Scientist: The target is ribosome-binding factor A from Betaproteobacteria: MPKNFTRSDRIAQQLQRDLAELIRAELDHPKASLITITDVEVTRDYSHAKVFYTFLGTAEEAEAIAAKLEAAKGYLRSELARGFKLFKMPELHFHYDHSVEQGMHLDSLIAEAGRLPKAPDEEA

The starting binder is a nanobody: QVQLQESGGGLVQAGGSLRLSCKASGIDLSYYIVTWYRQAPGKERELVALITSTGSSNTVDSVKGRFTISRDNVQNTVYLEMNNLKPEDTAVYYCNATRRSSRENYWGQGTQVTVSS

A model of the two together, with the target as the first chain:
């Protein structure tokens, strides 16, 4: 991807960094440190941010984490607004990033994809 | 062409250290989420560590404090530093690079890590 970021792209990257730190420091769950914000997408009018995340614990713990994030999204938005010099802080929408889970079910993905990594001696 | 090449595996005694490298050509890894997985014989592949395009990283609980993932954008390489290795860390380690916006998904060939007691 080229280095010519839009303003919304720059805001998304800043949100990704700040939100990761805020969740680690403030989310009320003993395994909050296993949450990773993998991507943030901000709408061009800055009204909404899609926050993609993964969680490196069990599936049962991931359900609890999702509930904690949903319950905290207003608080997290308010805390981000205090640190940001933005006219408008986006509303946060948390989405679990399933691409990590797909890697953990590799046998199914390999059979479906059929094109997963080539042997090194086949590539120029 | 896109290629991910793992290196740095080998045989090491318990308590020892290894550094795995995942070097890319054909893409700039700084735009990708890079993830290390491992697969022991007869077991399902499992996630070990990841590093995002913004530099945030994380590891699973079983290796927390022992494994560290990092990237060197000049070398276009992601590392997995493995310390205090245990026999249960024995596996083939794979690196994976993904980019959600373009739906790209690349895998390396894997490198064997064997930890003897």
């Amino acid at each position: 991807m080229p280095k010519n970021f839009t303003r919304s792209d720059r805001i998304a990257q800043q949100l990704q960094r700040d939100l990761a730190e805020l969740i680690r420091a403030e989310l009320d769950h003993p395994k909050a440190s296993l949450i990773t914000i993998t991507d943030v997408e901000v709408t061009r009018d800055y009204s909404h941010a899609k926050v993609f995340y993964t969680f490196l614990g069990t599936a049962e713990e991931a359900e609890a984490i999702a509930a904690k994030l949903e319950a905290a999204k207003g608080y997290l938005r308010s805390e981000l607004a205090r640190g940001f010099k933005l006219f408008k802080m986006p509303e946060l929408h948390f989405h679990y990033d399933h691409s990590v889970e797909q890697g953990m079910h590799l046998d199914s993905l390999i059979a479906e994809a059929g094109r997963l990594p080539k042997a090194p001696d086949e590539e120029a | 062409q896109v290629q991910l090449q793992e290196s740095g595996g080998g045989l090491v005694q318990a308590g020892g250290s290894l550094r795995l490298s995942c070097k890319a050509s054909g893409i700039d890894l700084s735009y990708y989420i890079v993830t290390w997985y491992r697969q022991a014989p007869g077991k399902e592949r499992e996630l070990v560590a990841l590093i995002t395009s913004t530099g945030s990283s994380n590891t699973v609980d079983s290796v927390k404090g022992r494994f560290t993932i990092s990237r060197d954008n000049v070398q276009n390489t992601v590392y997995l530093e493995m310390n205090n290795l245990k026999p249960e860390d024995t596996a083939v380690y794979y690196c994976n690079a993904t980019r959600r916006s373009s739906r790209e998904n690349y895998w390396g060939q894997g490198t064997q890590v064997t930890v003897s007691s």

Where does it sit?

Colleague: All the structures and binding effects here are computed rather than measured. Numbering runs sequentially along each chain, with no antibody scheme. In CDR1, Y31 touches target M1 and I33 meets target T38. CDR2 lies against target Q16, S33, L34, T36 and L56, while R100 in CDR3 reaches target D39, E41 and F52. Framework residues Y37 and L47 together cover target L56, V100 and M104.

Scientist: What does N58→W do in CDR2?

Colleague: Predicted affinity is much lower than for the starting design. Asparagine hydrogen-bonds to target T36 and the S33 backbone, and rests against L34 and L56. Tryptophan keeps only L56, and the binder shifts. New polar contacts with target Q13 and D9 apparently cannot make up for the losses.

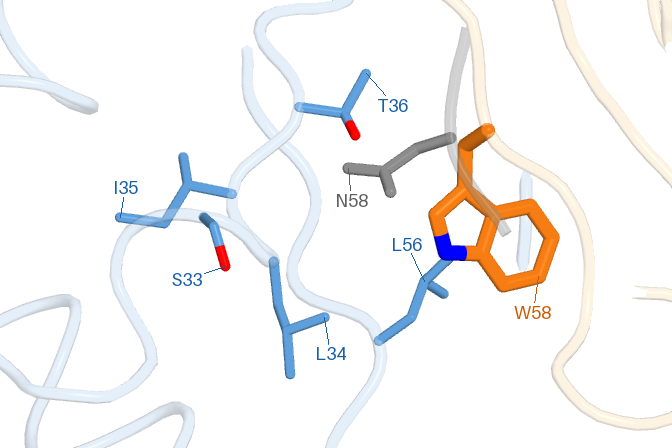
N58→W is shown with the old side chain in gray, the new one in orange, and target S33, L34, T36 and L56 in blue. Here and below, any dashes link polar atoms that lie close in one sampled model; a bond that most other predictions lack is treated as absent in the text.

Scientist: And L50→F, also in CDR2?

Colleague: The mutation is computed to be neutral. Leucine touches target T36, while phenylalanine also reaches the target's T54, L56 and V100. But the pose moves, and binder R100 loses its salt bridge to target E41, so gains and losses may cancel. Leucine stays.

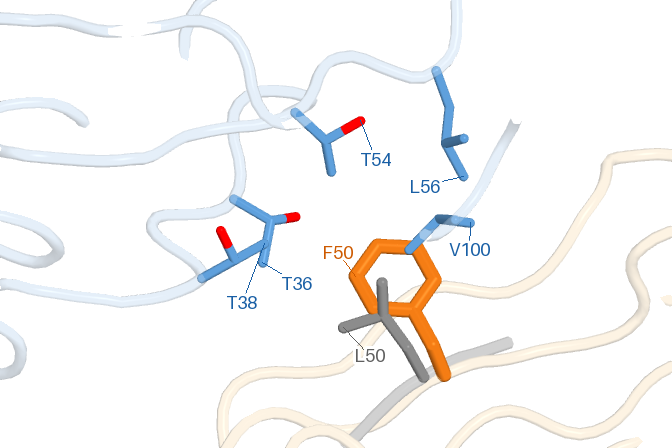
L50→F is shown with target T36, T54, L56 and V100.

Scientist: How does N58→I fare?

Colleague: It is computed to be unfavorable. Isoleucine lies against target T36 and L56, but its side chain cannot form asparagine's hydrogen bonds. Binder R100 also trades target D39 and E41 for D97. Both replacements suggest that the small polar amide suits this spot.

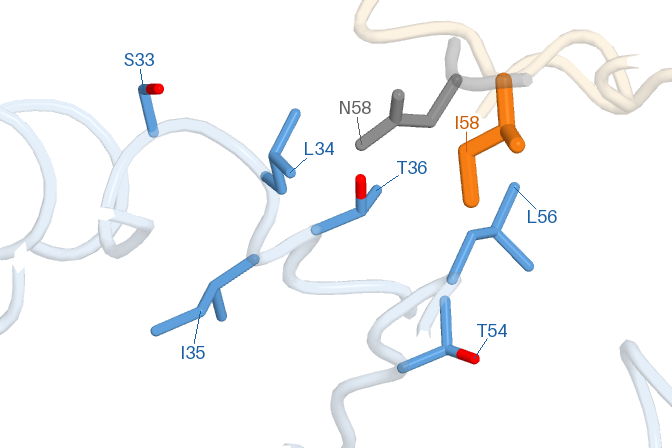
N58→I is shown with target S33, L34, T36 and L56.

Scientist: What about R100→M in CDR3?

Colleague: Predicted affinity is about the same. The salt bridges to target D39 and E41 disappear, but methionine keeps F52 and adds D97, and the backbones of binder residues 100 and 101 now hydrogen-bond to target D39. The charge therefore seems replaceable, though this variant is not kept.

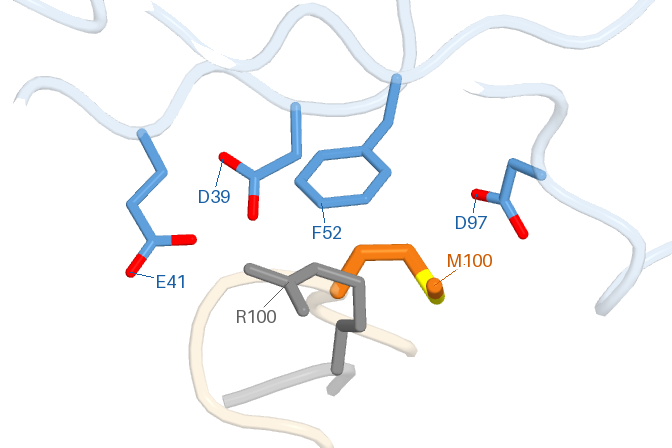
R100→M is shown with target D39, E41, F52 and D97.

Scientist: Back in CDR2, what happens with T54→Q?

Colleague: It leaves predicted affinity essentially unchanged. Threonine both touches and hydrogen-bonds to target Q16, whereas glutamine only touches it, which suggests that the bond contributes little. The starting design remains the running best.

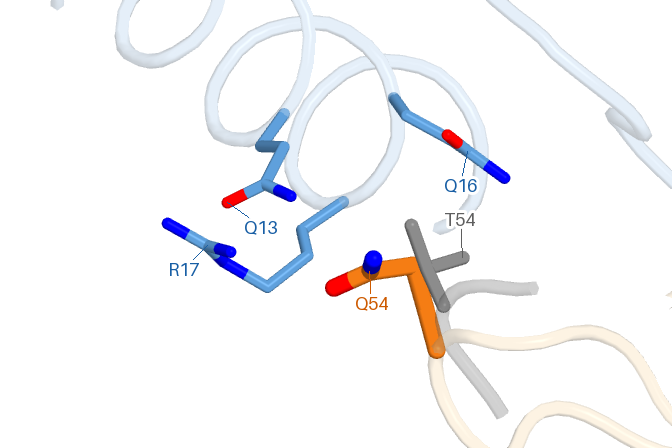
T54→Q is shown with target Q13, Q16 and R17.

Scientist: And R100→Y?

Colleague: That is computed to be strongly unfavorable. Arginine sits by target D39, E41 and F52, but the tyrosine variant cannot be placed reliably. A rigid ring may be hard to fit, though there are no trustworthy contacts to confirm that.

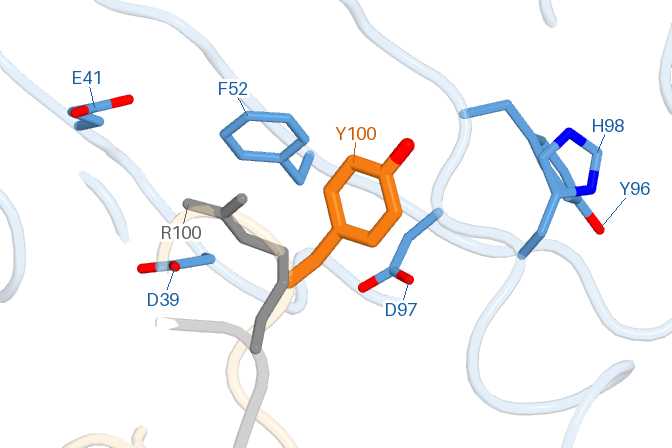
R100→Y is shown with target D39, E41, F52 and D97.

Scientist: What does L50→Y give?

Colleague: A much lower predicted affinity. Tyrosine extends beyond leucine to the same residues as phenylalanine and hydrogen-bonds to target T36. Meanwhile, binder N58 loses its own bond to T36, and binder R100 its salt bridge to target D39. Since phenylalanine is tolerated, the hydroxyl is the likely problem, perhaps because it competes with N58.

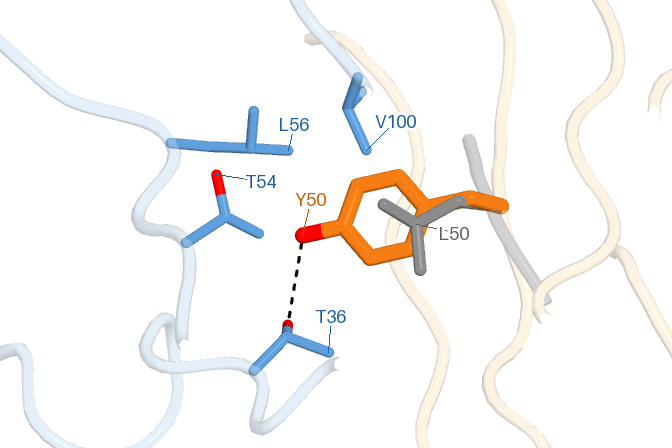
L50→Y is shown with target T36, T54, L56 and V100.

Scientist: How about T54→V?

Colleague: Predicted affinity is higher, and this variant becomes the running best. Valine has threonine's shape, with a methyl in place of the hydroxyl. It gives up the hydrogen bond to target Q16 and nestles against Q13, Q16 and R17. These helix residues have polar tips, but their carbon stems probably suit a compact nonpolar neighbor better than threonine or glutamine.

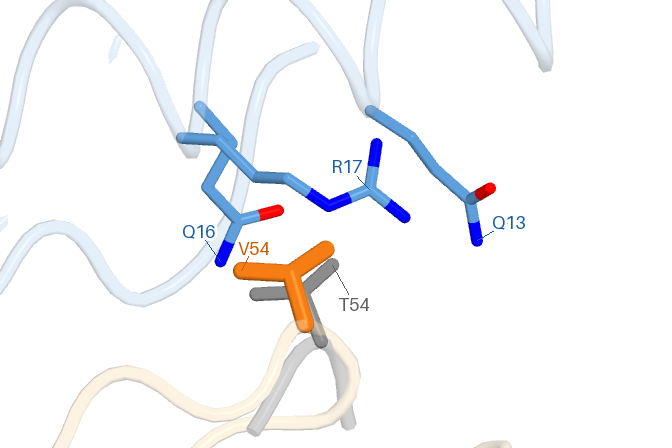
T54→V is shown with target Q13, Q16 and R17.

Scientist: With V54 in place, what does R100→A do?

Colleague: It is computed to be favorable and joins the running best. Arginine at this stage pairs with target E41 and touches F52. Alanine loses the salt bridge but keeps F52, and the backbones of binder A100 and S101 bond to target D39. Binder S53 also bonds to target Q16. A small side chain may let the loop settle against the strand. Methionine gains those same bonds without a predicted benefit, though before T54→V, so they are probably not the whole explanation.

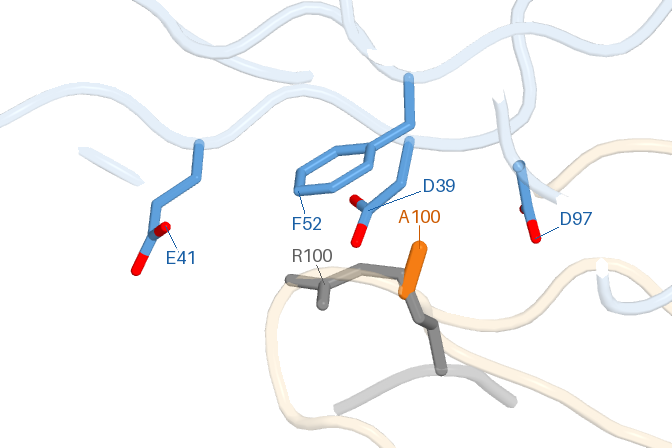
R100→A is shown with target D39, E41, F52 and D97.

Scientist: Turning to CDR1, what about Y31→Q?

Colleague: Predicted affinity is lower. In the running best, tyrosine now lies against target F5 and D9, while glutamine finds no lasting contact. The ring probably offers a packing surface that a flexible amide lacks.

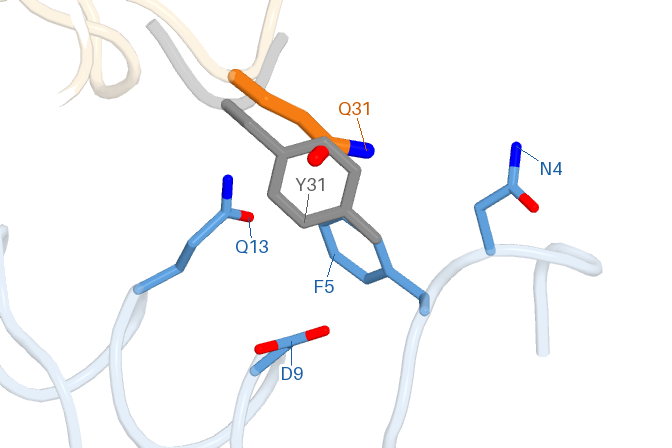
Y31→Q is shown with target F5, D9 and Q13.

Scientist: And Y31→D?

Colleague: This mutation is computed to be strongly unfavorable. Aspartate also loses target F5 and D9, and the binder moves. Repulsion from the negatively charged D9 could explain why it fares worse than glutamine.

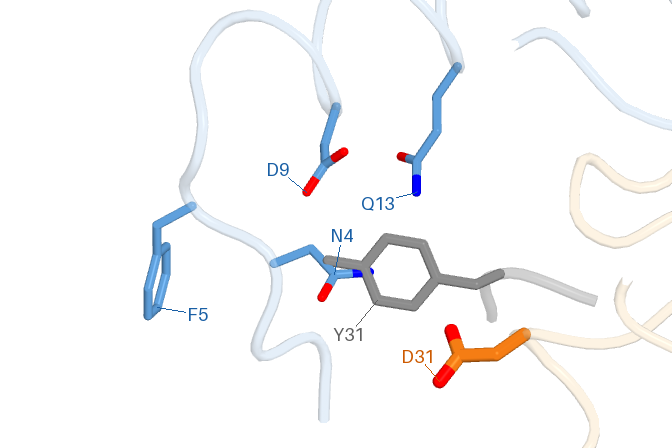
Y31→D is shown with target F5, D9 and Q13.

Scientist: What happens with S101→T in CDR3?

Colleague: Predicted affinity is far lower. Serine bonds to target D39 through both backbone and side chain, and touches E41. Threonine touches E41 and F52 but loses both bonds, and binder A100 loses its backbone bond to D39 too. The extra methyl seems to push the loop out of alignment.

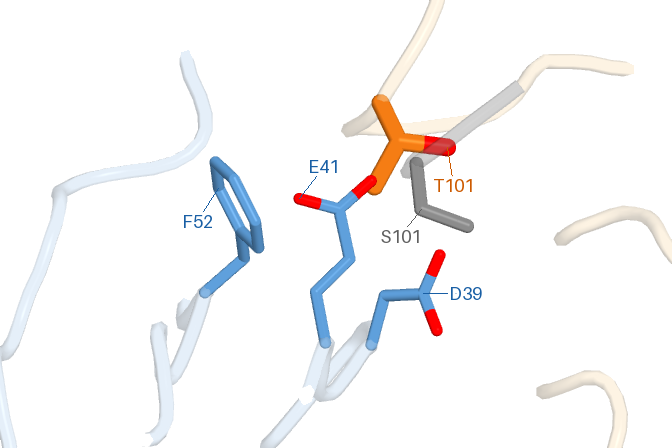
S101→T is shown with target D39, E41 and F52.

Scientist: How does Y31→N compare with the running best?

Colleague: It is computed to be unfavorable. Asparagine holds neither target F5 nor D9. The shifted binder gains framework contacts with target L106 and D107, but loses the bonds from S53 to target Q16 and from A100 to target D39.

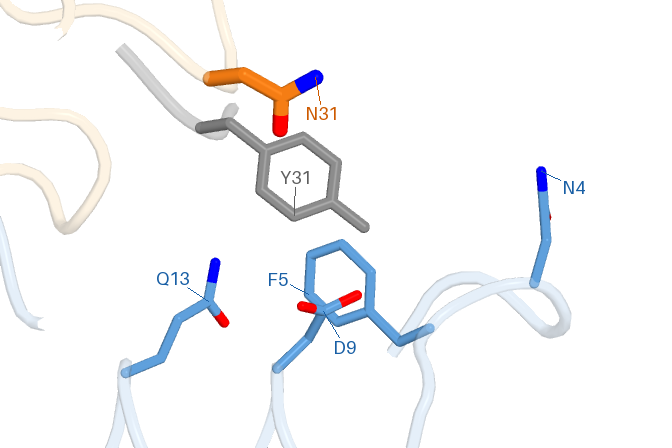
Y31→N is shown with target F5, D9 and Q13.

Scientist: And Y31→F?

Colleague: Predicted affinity holds about level. Phenylalanine keeps target F5 and exchanges D9 for Q13, suggesting that the ring matters more than the hydroxyl. Tyrosine stays.

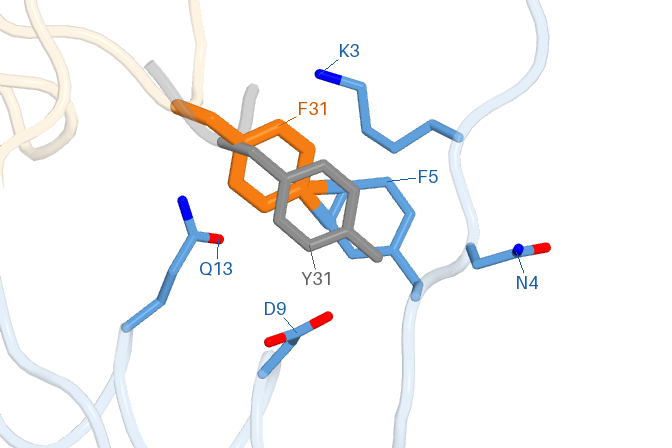
Y31→F is shown with target F5, D9 and Q13.

Scientist: What does I33→F do in CDR1?

Colleague: Predicted affinity is higher, so the mutation is carried forward. Isoleucine touches only target T38, whereas phenylalanine spans T38 on the strand and V100 on a target helix. That added nonpolar packing appears to outweigh a lost contact between binder L47 and target M104.

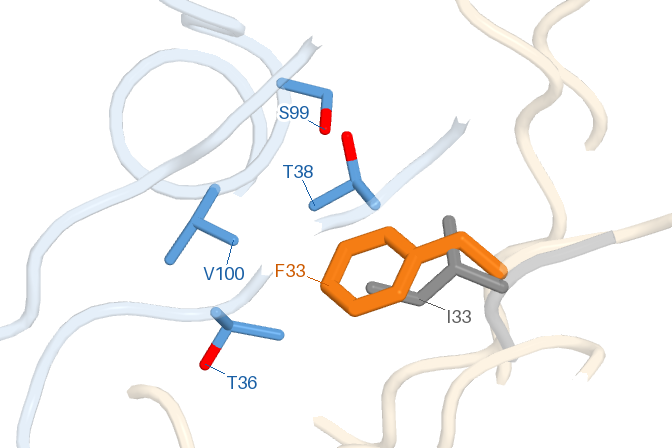
I33→F is shown with target T36, T38, S99 and V100.

Scientist: And Y31→W?

Colleague: It is computed to be neutral and is not kept. Tyrosine now touches only target F5, and tryptophan adds D9 and Q13. An aromatic ring against F5 seems sufficient.

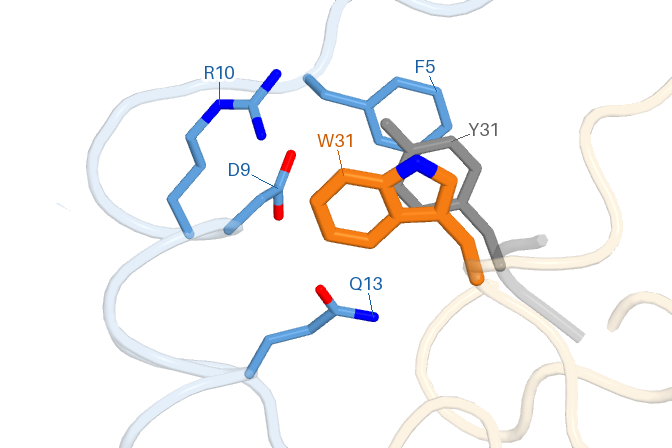
Y31→W is shown with target F5, D9, R10 and Q13.

Scientist: Which design is best overall?

Colleague: T54→V + R100→A + I33→F, which has a confidently modelled interface and much higher predicted affinity than the start. Its sequence is: QVQLQESGGGLVQAGGSLRLSCKASGIDLSYYFVTWYRQAPGKERELVALITSVGSSNTVDSVKGRFTISRDNVQNTVYLEMNNLKPEDTAVYYCNATRASSRENYWGQGTQVTVSS

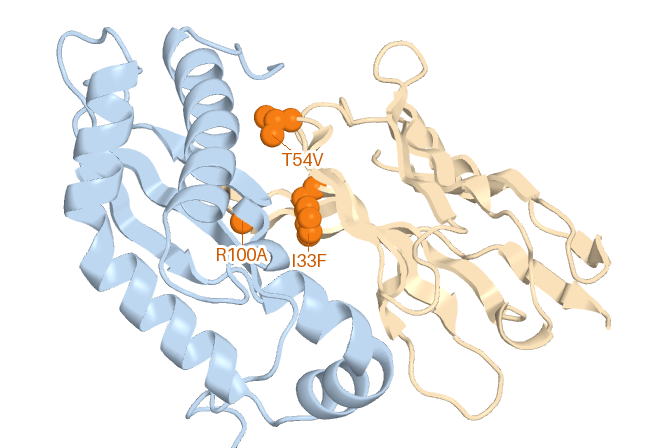
The final complex shows the target in pale blue and the binder in pale orange, with F33, V54 and A100 as orange spheres.

Scientist: So what does this target want from a binder?

Colleague: The predictions favor an aromatic ring at binder position 31 against target F5, phenylalanine at 33 across target T38 and V100, and a compact nonpolar residue at 54 against target Q13, Q16 and R17. In CDR3, they favor alanine at 100 and serine at 101, hydrogen-bonding to target D39 with no need for a positive charge. Leucine or phenylalanine suits position 50, beside target T36 and L56. Framework Y37, R45, L47 and W107 cover the target helix from V100 to D107, although no variant tests them.

The predictions disfavor short polar or acidic side chains at 31, tyrosine at 50 or 100, and threonine at 101. They also favor asparagine over tryptophan or isoleucine at 58, though that evidence comes from the starting design, and N58 is not among the final design's main contacts.